Researcher: The target is a bacterial DUF2188 domain-containing protein, possibly just one domain of it, and the binder is an antibody Fv.

Target sequence: MTKKDYHVVPQGESWAVKREGAVRASSLHSTQKDAIDAGKQLAQTNRTELVIHSPNGLIRDSDSYGNDPNPPKDKKH

Starting design: VH: QITLKESGPTLVKPTQTLTLTCTVSGFSLTSNSVNWIRQPPGKALEWLGVINYKGETDYNAAFMSRLTITKDNSKNQVVLTMNNMDPVDTATYYCARLLLYGGGLLFDYWGQGTLVTVSS VL: DIQMTQSPSSLSASVGDRVTITCKASQDIRKYVAWYQQKPGKAPKLLIYDATTLHTGVPDRFSGSGYGTDFTFTISSLQPEDIATYFCQQLYHNQVTFGQGTKLEIK

The two are predicted to dock like this:
Amino acid sequence: MTKKDYHVVPQGESWAVKREGAVRASSLHSTQKDAIDAGKQLAQTNRTELVIHSPNGLIRDSDSYGNDPNPPKDKKH
Amino acid sequence: QITLKESGPTLVKPTQTLTLTCTVSGFSLTSNSVNWIRQPPGKALEWLGVINYKGETDYNAAFMSRLTITKDNSKNQVVLTMNNMDPVDTATYYCARLLLYGGGLLFDYWGQGTLVTVSS
Amino acid sequence: DIQMTQSPSSLSASVGDRVTITCKASQDIRKYVAWYQQKPGKAPKLLIYDATTLHTGVPDRFSGSGYGTDFTFTISSLQPEDIATYFCQQLYHNQVTFGQGTKLEIK
């Protein structure tokens, strides 16, 4: 069973929180920090990963909230 | 219909500057990023760099001193400029689109590629 | 930089055989591996991303597994049209790095 992750991606002048496969963003935020905070709650609720992208679109980092019994501690975004 | 097509010279002499143009269709450069990737004959692919929808660039550190990527959104063109070519730069050069949502991060569309030979 | 070491560099197999190709990353890249097929004179074609997810339209005889540093790509029953070079790609920590490829030939 493949869980769908949430992504924090640049979109226009904003940062979008998008679920994999979704046509529309789950939310839009003016800063990456706010998008990460919102995306973290969605990933935690759905027990999946939050994938954080850089402005160039490449993956910067990811945090797991899935079945990992010892998820990585998040010091900073 | 999404397409990318590389064009430019196929033969370049050592020390000359290479200029390649990627012409895109079926998507907008104002909402997508385009990457340049090359493949020397019989060797691994090498990522060269990216230009994002805003025109910001990132380059592979190994090439950044010789490499410039620019674009013209209205002409649907992304241009690679690579200075001081050497025979080791002989490769097939590709442009490719990076998908930013919907299916994860992946290069979903590639140009056909163009072989550039660097020799006297 | 993150290096991807792919093995074997070439292999020869018969139609119907199970084929396995591996990639090892020099550091933890979680699941952020893609696998590509490249036929002679053609651009690469994406088969698998996020280590295990089949791209749309890819036959289910192709599969991937792994997490962290050790990744495996498998063709469950080799078909004649699968003659190609296969390679892995990582895209973690703001980098894009490719394995050197595996040439697959059919006996």

What is the site like?

Modeller: It is mostly strands, including target H7, E49, V51, H53 and G57 through S64, with loops carrying E20 through V23, P55 and N56. Numbering runs sequentially along each chain. All structures and binding outcomes here are computed, not measured.

Researcher: The first trial is light-chain K31S, in CDR-L1. What happens?

Modeller: Predicted affinity falls, so the starting design stays. Serine removes a long, positively charged side chain, but neither version can be placed reliably on the target, so contacts cannot explain the result.

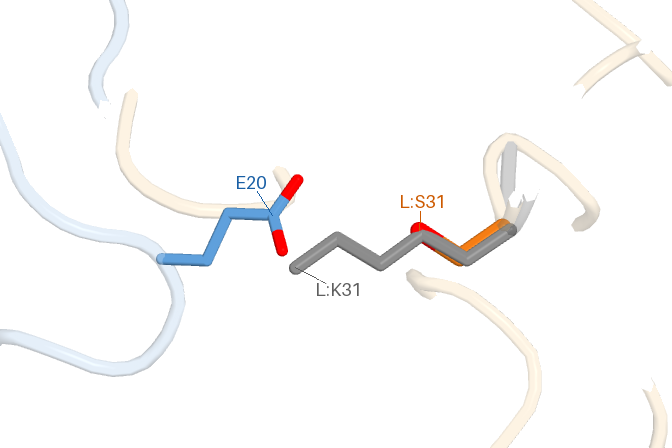
Light-chain K31S near target E20, with the old binder laid onto the new pose, the old side chain gray, the new one orange and target residues blue. In every panel, a dashed line is a polar contact in that particular model; a bond that most other predictions lack is treated as absent in the text.

Researcher: What about heavy-chain G104R, in CDR-H3?

Modeller: It is expected to enhance affinity greatly, and becomes the best design so far. The antibody now has a well-defined position. The arginine lies near target K4, a like charge, which does not explain the gain. Replacing flexible glycine may help organize the loop.

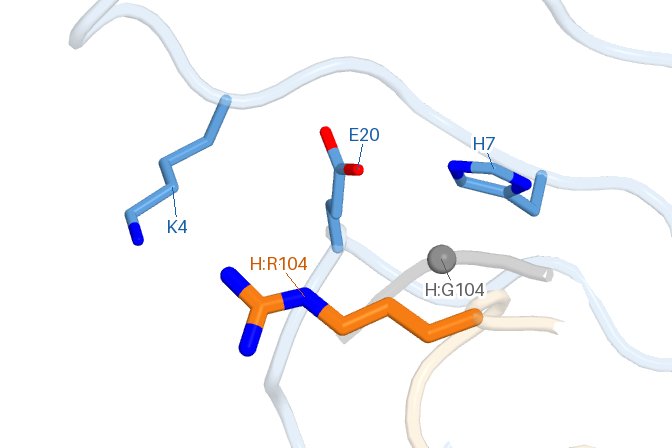
Heavy-chain G104R with target K4, H7 and E20.

Researcher: On that background, what do heavy-chain V50H and G103N do with light-chain R30N?

Modeller: Predicted binding is much weaker, and they are dropped. Beforehand, heavy-chain V50 in CDR-H2 rests against target N56, and the heavy-chain G103 backbone hydrogen-bonds to target H7. Light-chain R30 forms a salt bridge with target E49 and hydrogen-bonds to S62. The variant has no reliable placement, and no single mutation can be blamed.

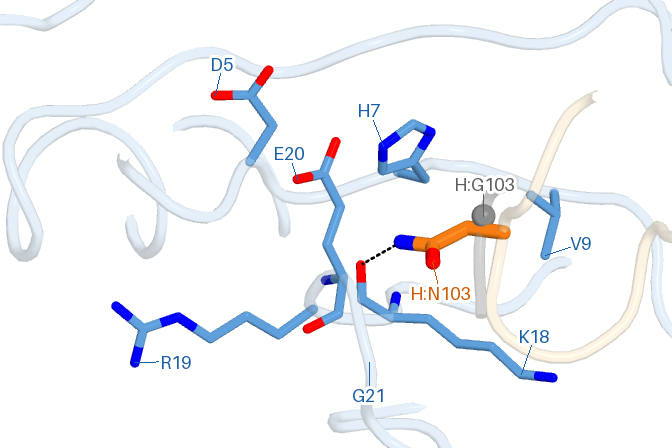
Heavy-chain G103N with target H7, V9 and K18 through G21.

Researcher: And heavy-chain G102Y and L105N with light-chain Y32L?

Modeller: These are predicted to impair binding severely, so none is kept. In CDR-H3, heavy-chain G102 pairs backbones with target G21, while heavy-chain L105 lies against target G57, L58 and I59. Light-chain Y32 covers target V51 and I59. After mutation the binding position is uncertain. Crowding at the glycine or poorer coverage of the hydrophobic patch could contribute.

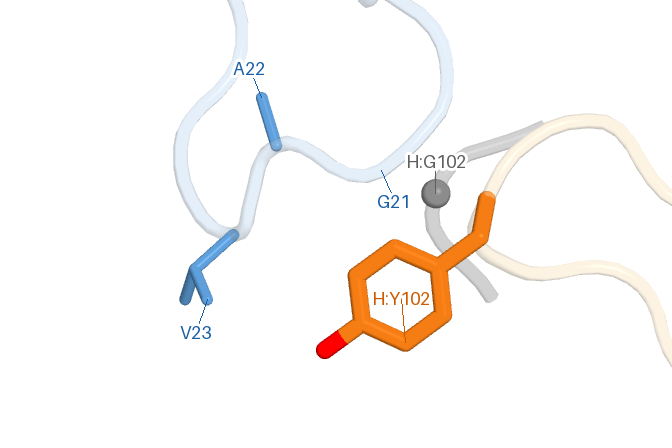
Heavy-chain G102Y with target G21, A22 and V23.

Researcher: How does heavy-chain D58L fare with light-chain L91M and N94H?

Modeller: Predicted affinity falls sharply, and the set is discarded. Heavy-chain D58 in CDR-H2 and light-chain N94 in CDR-L3 both originally hydrogen-bond to target N56. The latter also bonds to target S54 and the I59 backbone, while light-chain L91 only grazes target L58 and I59. The variant cannot be placed with confidence, perhaps because that polar network is disrupted.

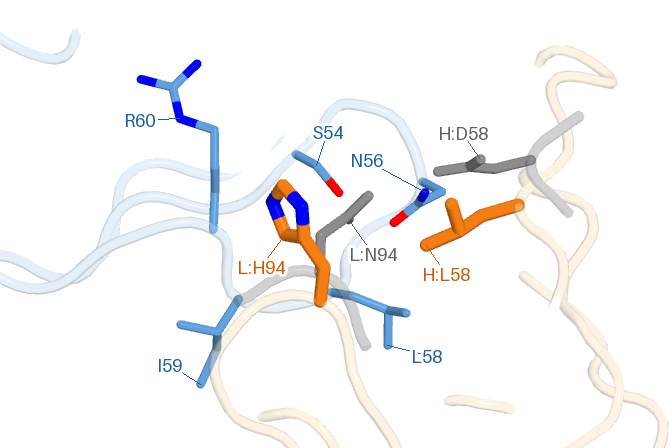
Light-chain N94H and heavy-chain D58L with target S54, N56 and L58 through R60.

Researcher: What does light-chain H93K, in CDR-L3, do alone?

Modeller: Predicted binding is much stronger, and the mutation is carried forward. Both residues pair backbones with target I59. Histidine also hydrogen-bonds to the backbone of target R60, whereas lysine forms a salt bridge with target D61. Its reach and positive charge probably suit that acidic neighbour.

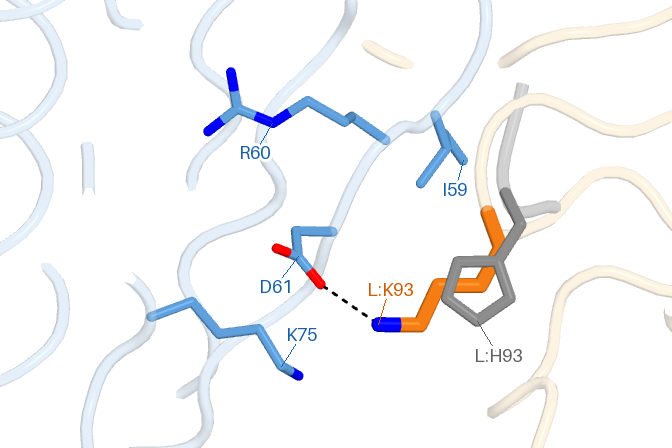
Light-chain H93K with target I59, R60, D61 and K75.

Researcher: What follows from heavy-chain N52D and G102N with light-chain Y32F?

Modeller: They are expected to reduce affinity greatly and are not adopted. Heavy-chain position 52 in CDR-H2 trades a hydrogen bond to the target P55 backbone for contact with N56. Heavy-chain N102 keeps the backbone bond to target G21 and presses against G21 and A22. Light-chain F32 still covers target V51 and I59, adding S62. Elsewhere, heavy-chain Y101 and L105 lose packing against target V23 and H53 respectively, suggesting that CDR-H3 shifts.

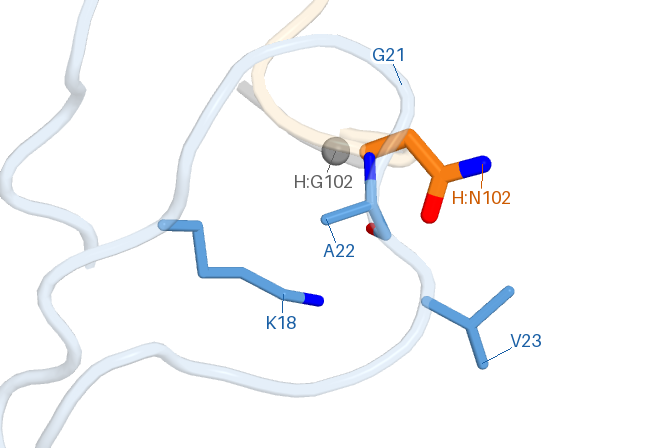
Heavy-chain G102N with target K18, G21, A22 and V23.

Researcher: And light-chain Y32F with heavy-chain L105V and L106R?

Modeller: Predicted affinity rises, making this the best design so far. The smaller heavy-chain V105 keeps target I59 but gives up H53, G57 and L58. Light-chain F32 retains target V51 and I59, and heavy-chain position 106 has no lasting contact either way. Meanwhile, the heavy-chain G103 backbone gains a hydrogen bond to target H53, heavy-chain R104 settles against target E20, and light-chain L91 against target I59. The loops may fit more closely, though the credit belongs to the combination.

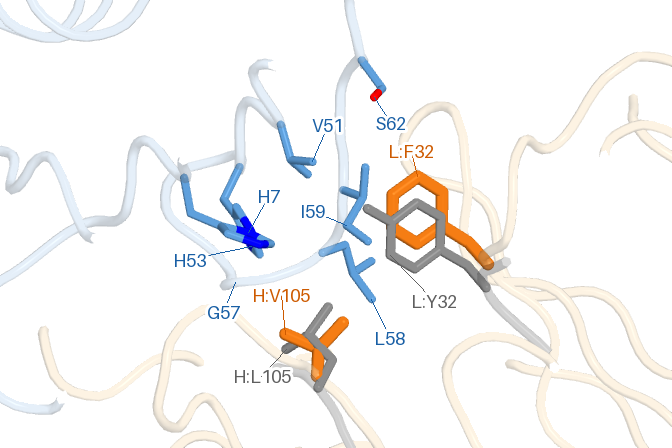
Heavy-chain L105V and light-chain Y32F with target V51, H53 and G57 through I59.

Researcher: What about light-chain Y92S, in CDR-L3?

Modeller: It is predicted to impair binding, so tyrosine stays. Tyrosine spreads over target I59, D61 and S62, hydrogen-bonding to D61 and the S62 backbone, whereas serine merely brushes I59. Light-chain K93 also loses its salt bridge, and light-chain R30 replaces K31 as the partner of target D5. The large ring seems to support the surrounding contacts too.

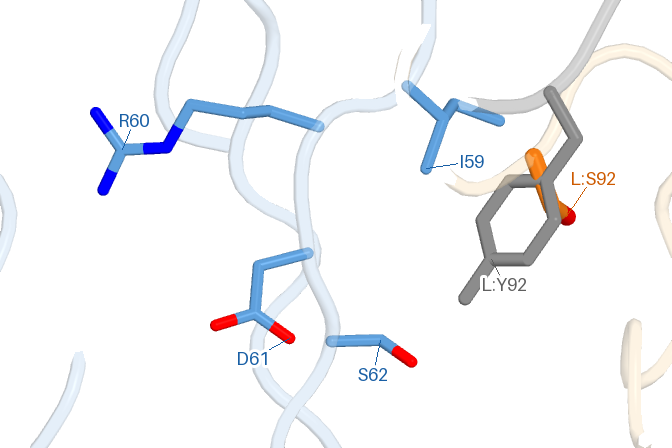
Light-chain Y92S with target I59 through S62.

Researcher: How does heavy-chain G103N fare by itself?

Modeller: Predicted binding is weaker, and glycine is retained. Asparagine keeps the backbone bond to target H7 and adds packing against H7 and K18, but the bond to target H53 disappears. The extra contact apparently does not make up for that loss.

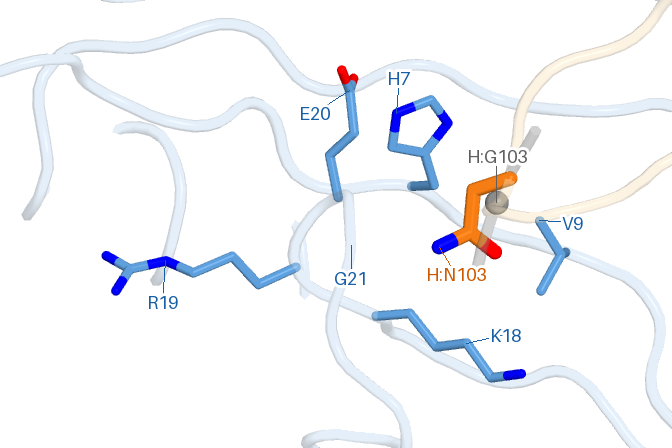
Heavy-chain G103N with target H7, V9 and K18 through G21.

Researcher: What happens with heavy-chain N52L plus light-chain R30Y and D50H?

Modeller: Predicted affinity falls steeply, and all are set aside. Heavy-chain L52 touches target P55 and N56 without the former hydrogen bond. Light-chain Y30 keeps the bond to the target S62 backbone but loses the salt bridge to E49. Light-chain H50, in CDR-L2, removes a negative charge near target E20. Any relief seems outweighed by the losses, which include CDR-H3 contacts with target H53 and E20.

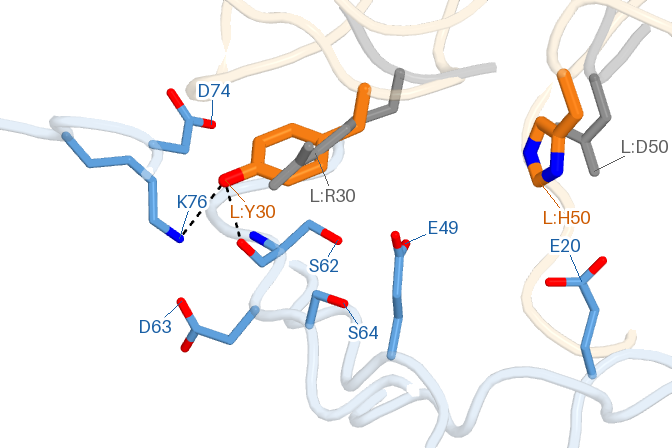
Light-chain R30Y and D50H with target E20, E49 and S62 through S64.

Researcher: And heavy-chain Y53K and L98G with light-chain R30Q?

Modeller: This trial is expected to reduce affinity markedly, leaving the best design so far unchanged. Originally, heavy-chain Y53 in CDR-H2 lies against target P10 and G12, heavy-chain L98 in CDR-H3 covers target G57 and L58, and light-chain R30 pairs with target E49. The variant has no dependable placement. Losing the leucine's bulk or the arginine's charge could matter, but the effects are not separated.

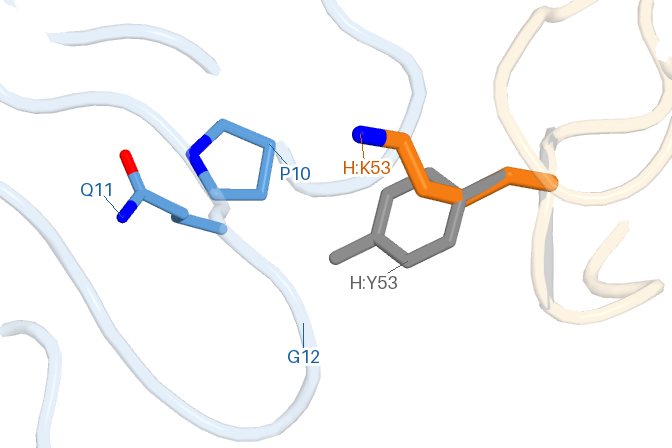
Heavy-chain Y53K with target P10, Q11 and G12, the variant laid onto the earlier design's pose.

Researcher: What does heavy-chain N52D do alone?

Modeller: Predicted affinity is about the same, so asparagine stays. Aspartate loses the hydrogen bond to the target P55 backbone but rests against P55 and N56, while heavy-chain S33 gains a bond to the target N56 backbone. These may offset each other. With light-chain Y32F also tolerated, suspicion for their earlier joint loss falls on heavy-chain G102N, although the background differs.

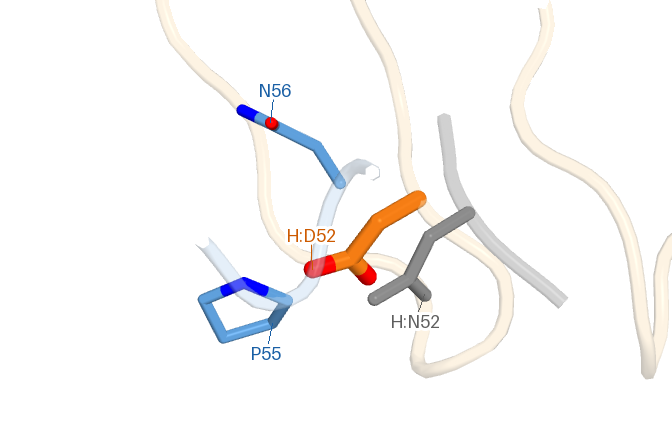
Heavy-chain N52D with target P55 and N56.

Researcher: How about heavy-chain Y53N and Y101H with light-chain L91G?

Modeller: Predicted binding is far weaker, and none is carried forward. Heavy-chain N53 hardly reaches target G12, and light-chain G91 gives up most contact with target I59. Heavy-chain position 101 exchanges a glancing touch on target V23 for a hydrogen bond to K18. Despite some new contacts elsewhere, heavy-chain L100 loses target V9 and heavy-chain G102 loses its bond to target G21, so CDR-H3 may be displaced.

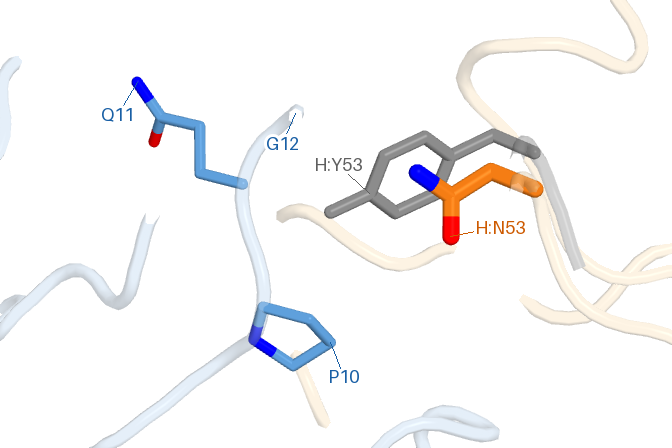
Heavy-chain Y53N with target P10, Q11 and G12.

Researcher: And heavy-chain Y53T alone?

Modeller: Predicted binding is essentially unchanged, and tyrosine remains. Threonine makes no persistent contact, surrendering the packing against target P10 and G12 and a hydrogen bond to the G12 backbone. Those contacts therefore seem dispensable, and their loss alone is unlikely to explain the earlier results involving this position.

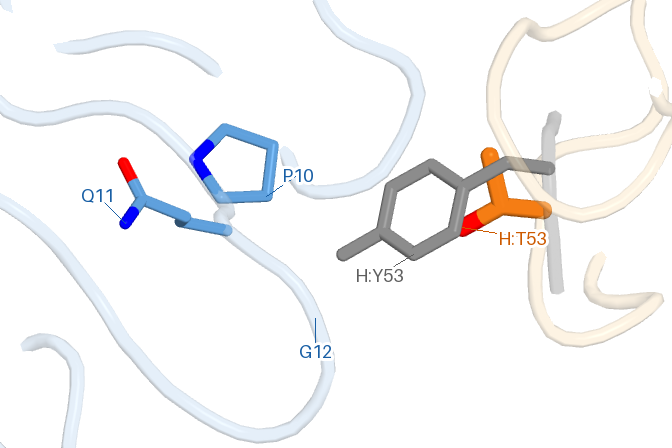
Heavy-chain Y53T with target P10, Q11 and G12.

Researcher: What about heavy-chain N52I and G102N with light-chain K31H?

Modeller: They are predicted to impair binding greatly and are dropped. Heavy-chain I52 touches target N56 instead of bonding to P55, and heavy-chain N102 meets target G21 without the backbone bond. Light-chain position 31 swaps salt bridges with target D5 and E20 for contact with M1. Histidine is mostly uncharged, so lost charge pairing may contribute, consistent with light-chain K31S.

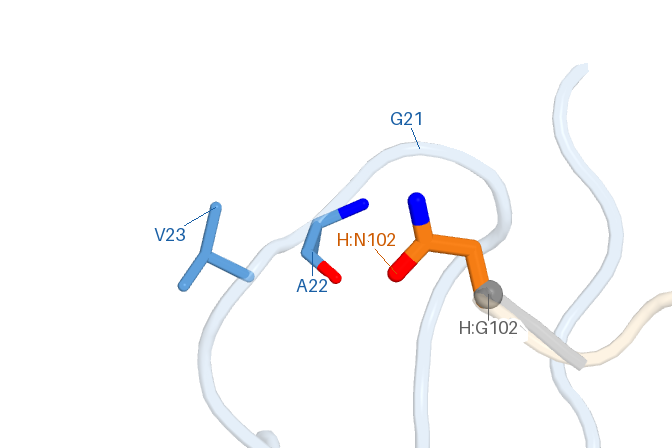
Heavy-chain G102N with target G21, A22 and V23.

Researcher: Which design is best overall?

Modeller: The one carrying heavy-chain G104R, L105V and L106R with light-chain Y32F and H93K. Its predicted binding is far stronger than the starting design's, and its interface is confidently modelled.

Final design: VH: QITLKESGPTLVKPTQTLTLTCTVSGFSLTSNSVNWIRQPPGKALEWLGVINYKGETDYNAAFMSRLTITKDNSKNQVVLTMNNMDPVDTATYYCARLLLYGGRVRFDYWGQGTLVTVSS VL: DIQMTQSPSSLSASVGDRVTITCKASQDIRKFVAWYQQKPGKAPKLLIYDATTLHTGVPDRFSGSGYGTDFTFTISSLQPEDIATYFCQQLYKNQVTFGQGTKLEIK

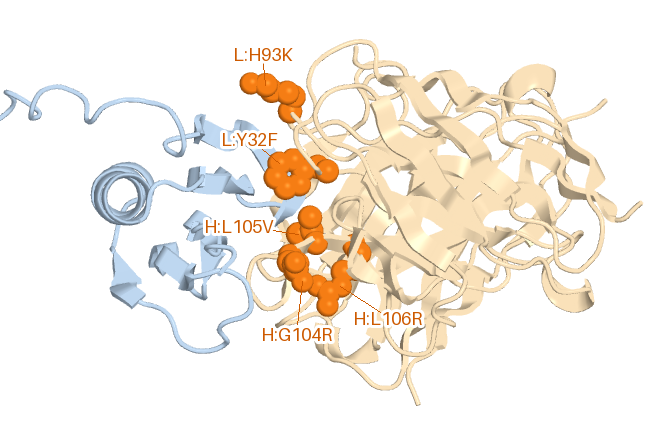
The whole final complex, with the target pale blue, the binder pale orange and side chains that differ from the start as orange spheres.

Researcher: So what does this target want from a binder?

Modeller: The predictions favor positive side chains facing its acidic residues. Heavy-chain R104 pairs with target E20 in the final model, and light-chain K93 with target D61; each brings a large predicted gain alone. Light-chain K31 meets target D5 and E20, and light-chain R30 meets target E49, though that arginine is only changed in combinations.

They also favor hydrophobic cover over target V51, L58 and I59, supplied by heavy-chain L98 and V105 and light-chain F32 and L91, with tyrosine at light-chain 92 adding both packing and hydrogen bonds. Alongside, light-chain K93 and N94 pair backbones with target I59, and heavy-chain D58 offers target N56 a polar partner. Glycine appears best suited to heavy-chain 102 and 103, where the backbone bonds to target G21, H7 and H53.

The predictions argue against enlarging those glycines, removing the positive charges or shrinking light-chain Y92. Heavy-chain 52 and 53 tolerate at least aspartate and threonine respectively, so a visible contact is not always one that predicted affinity depends on.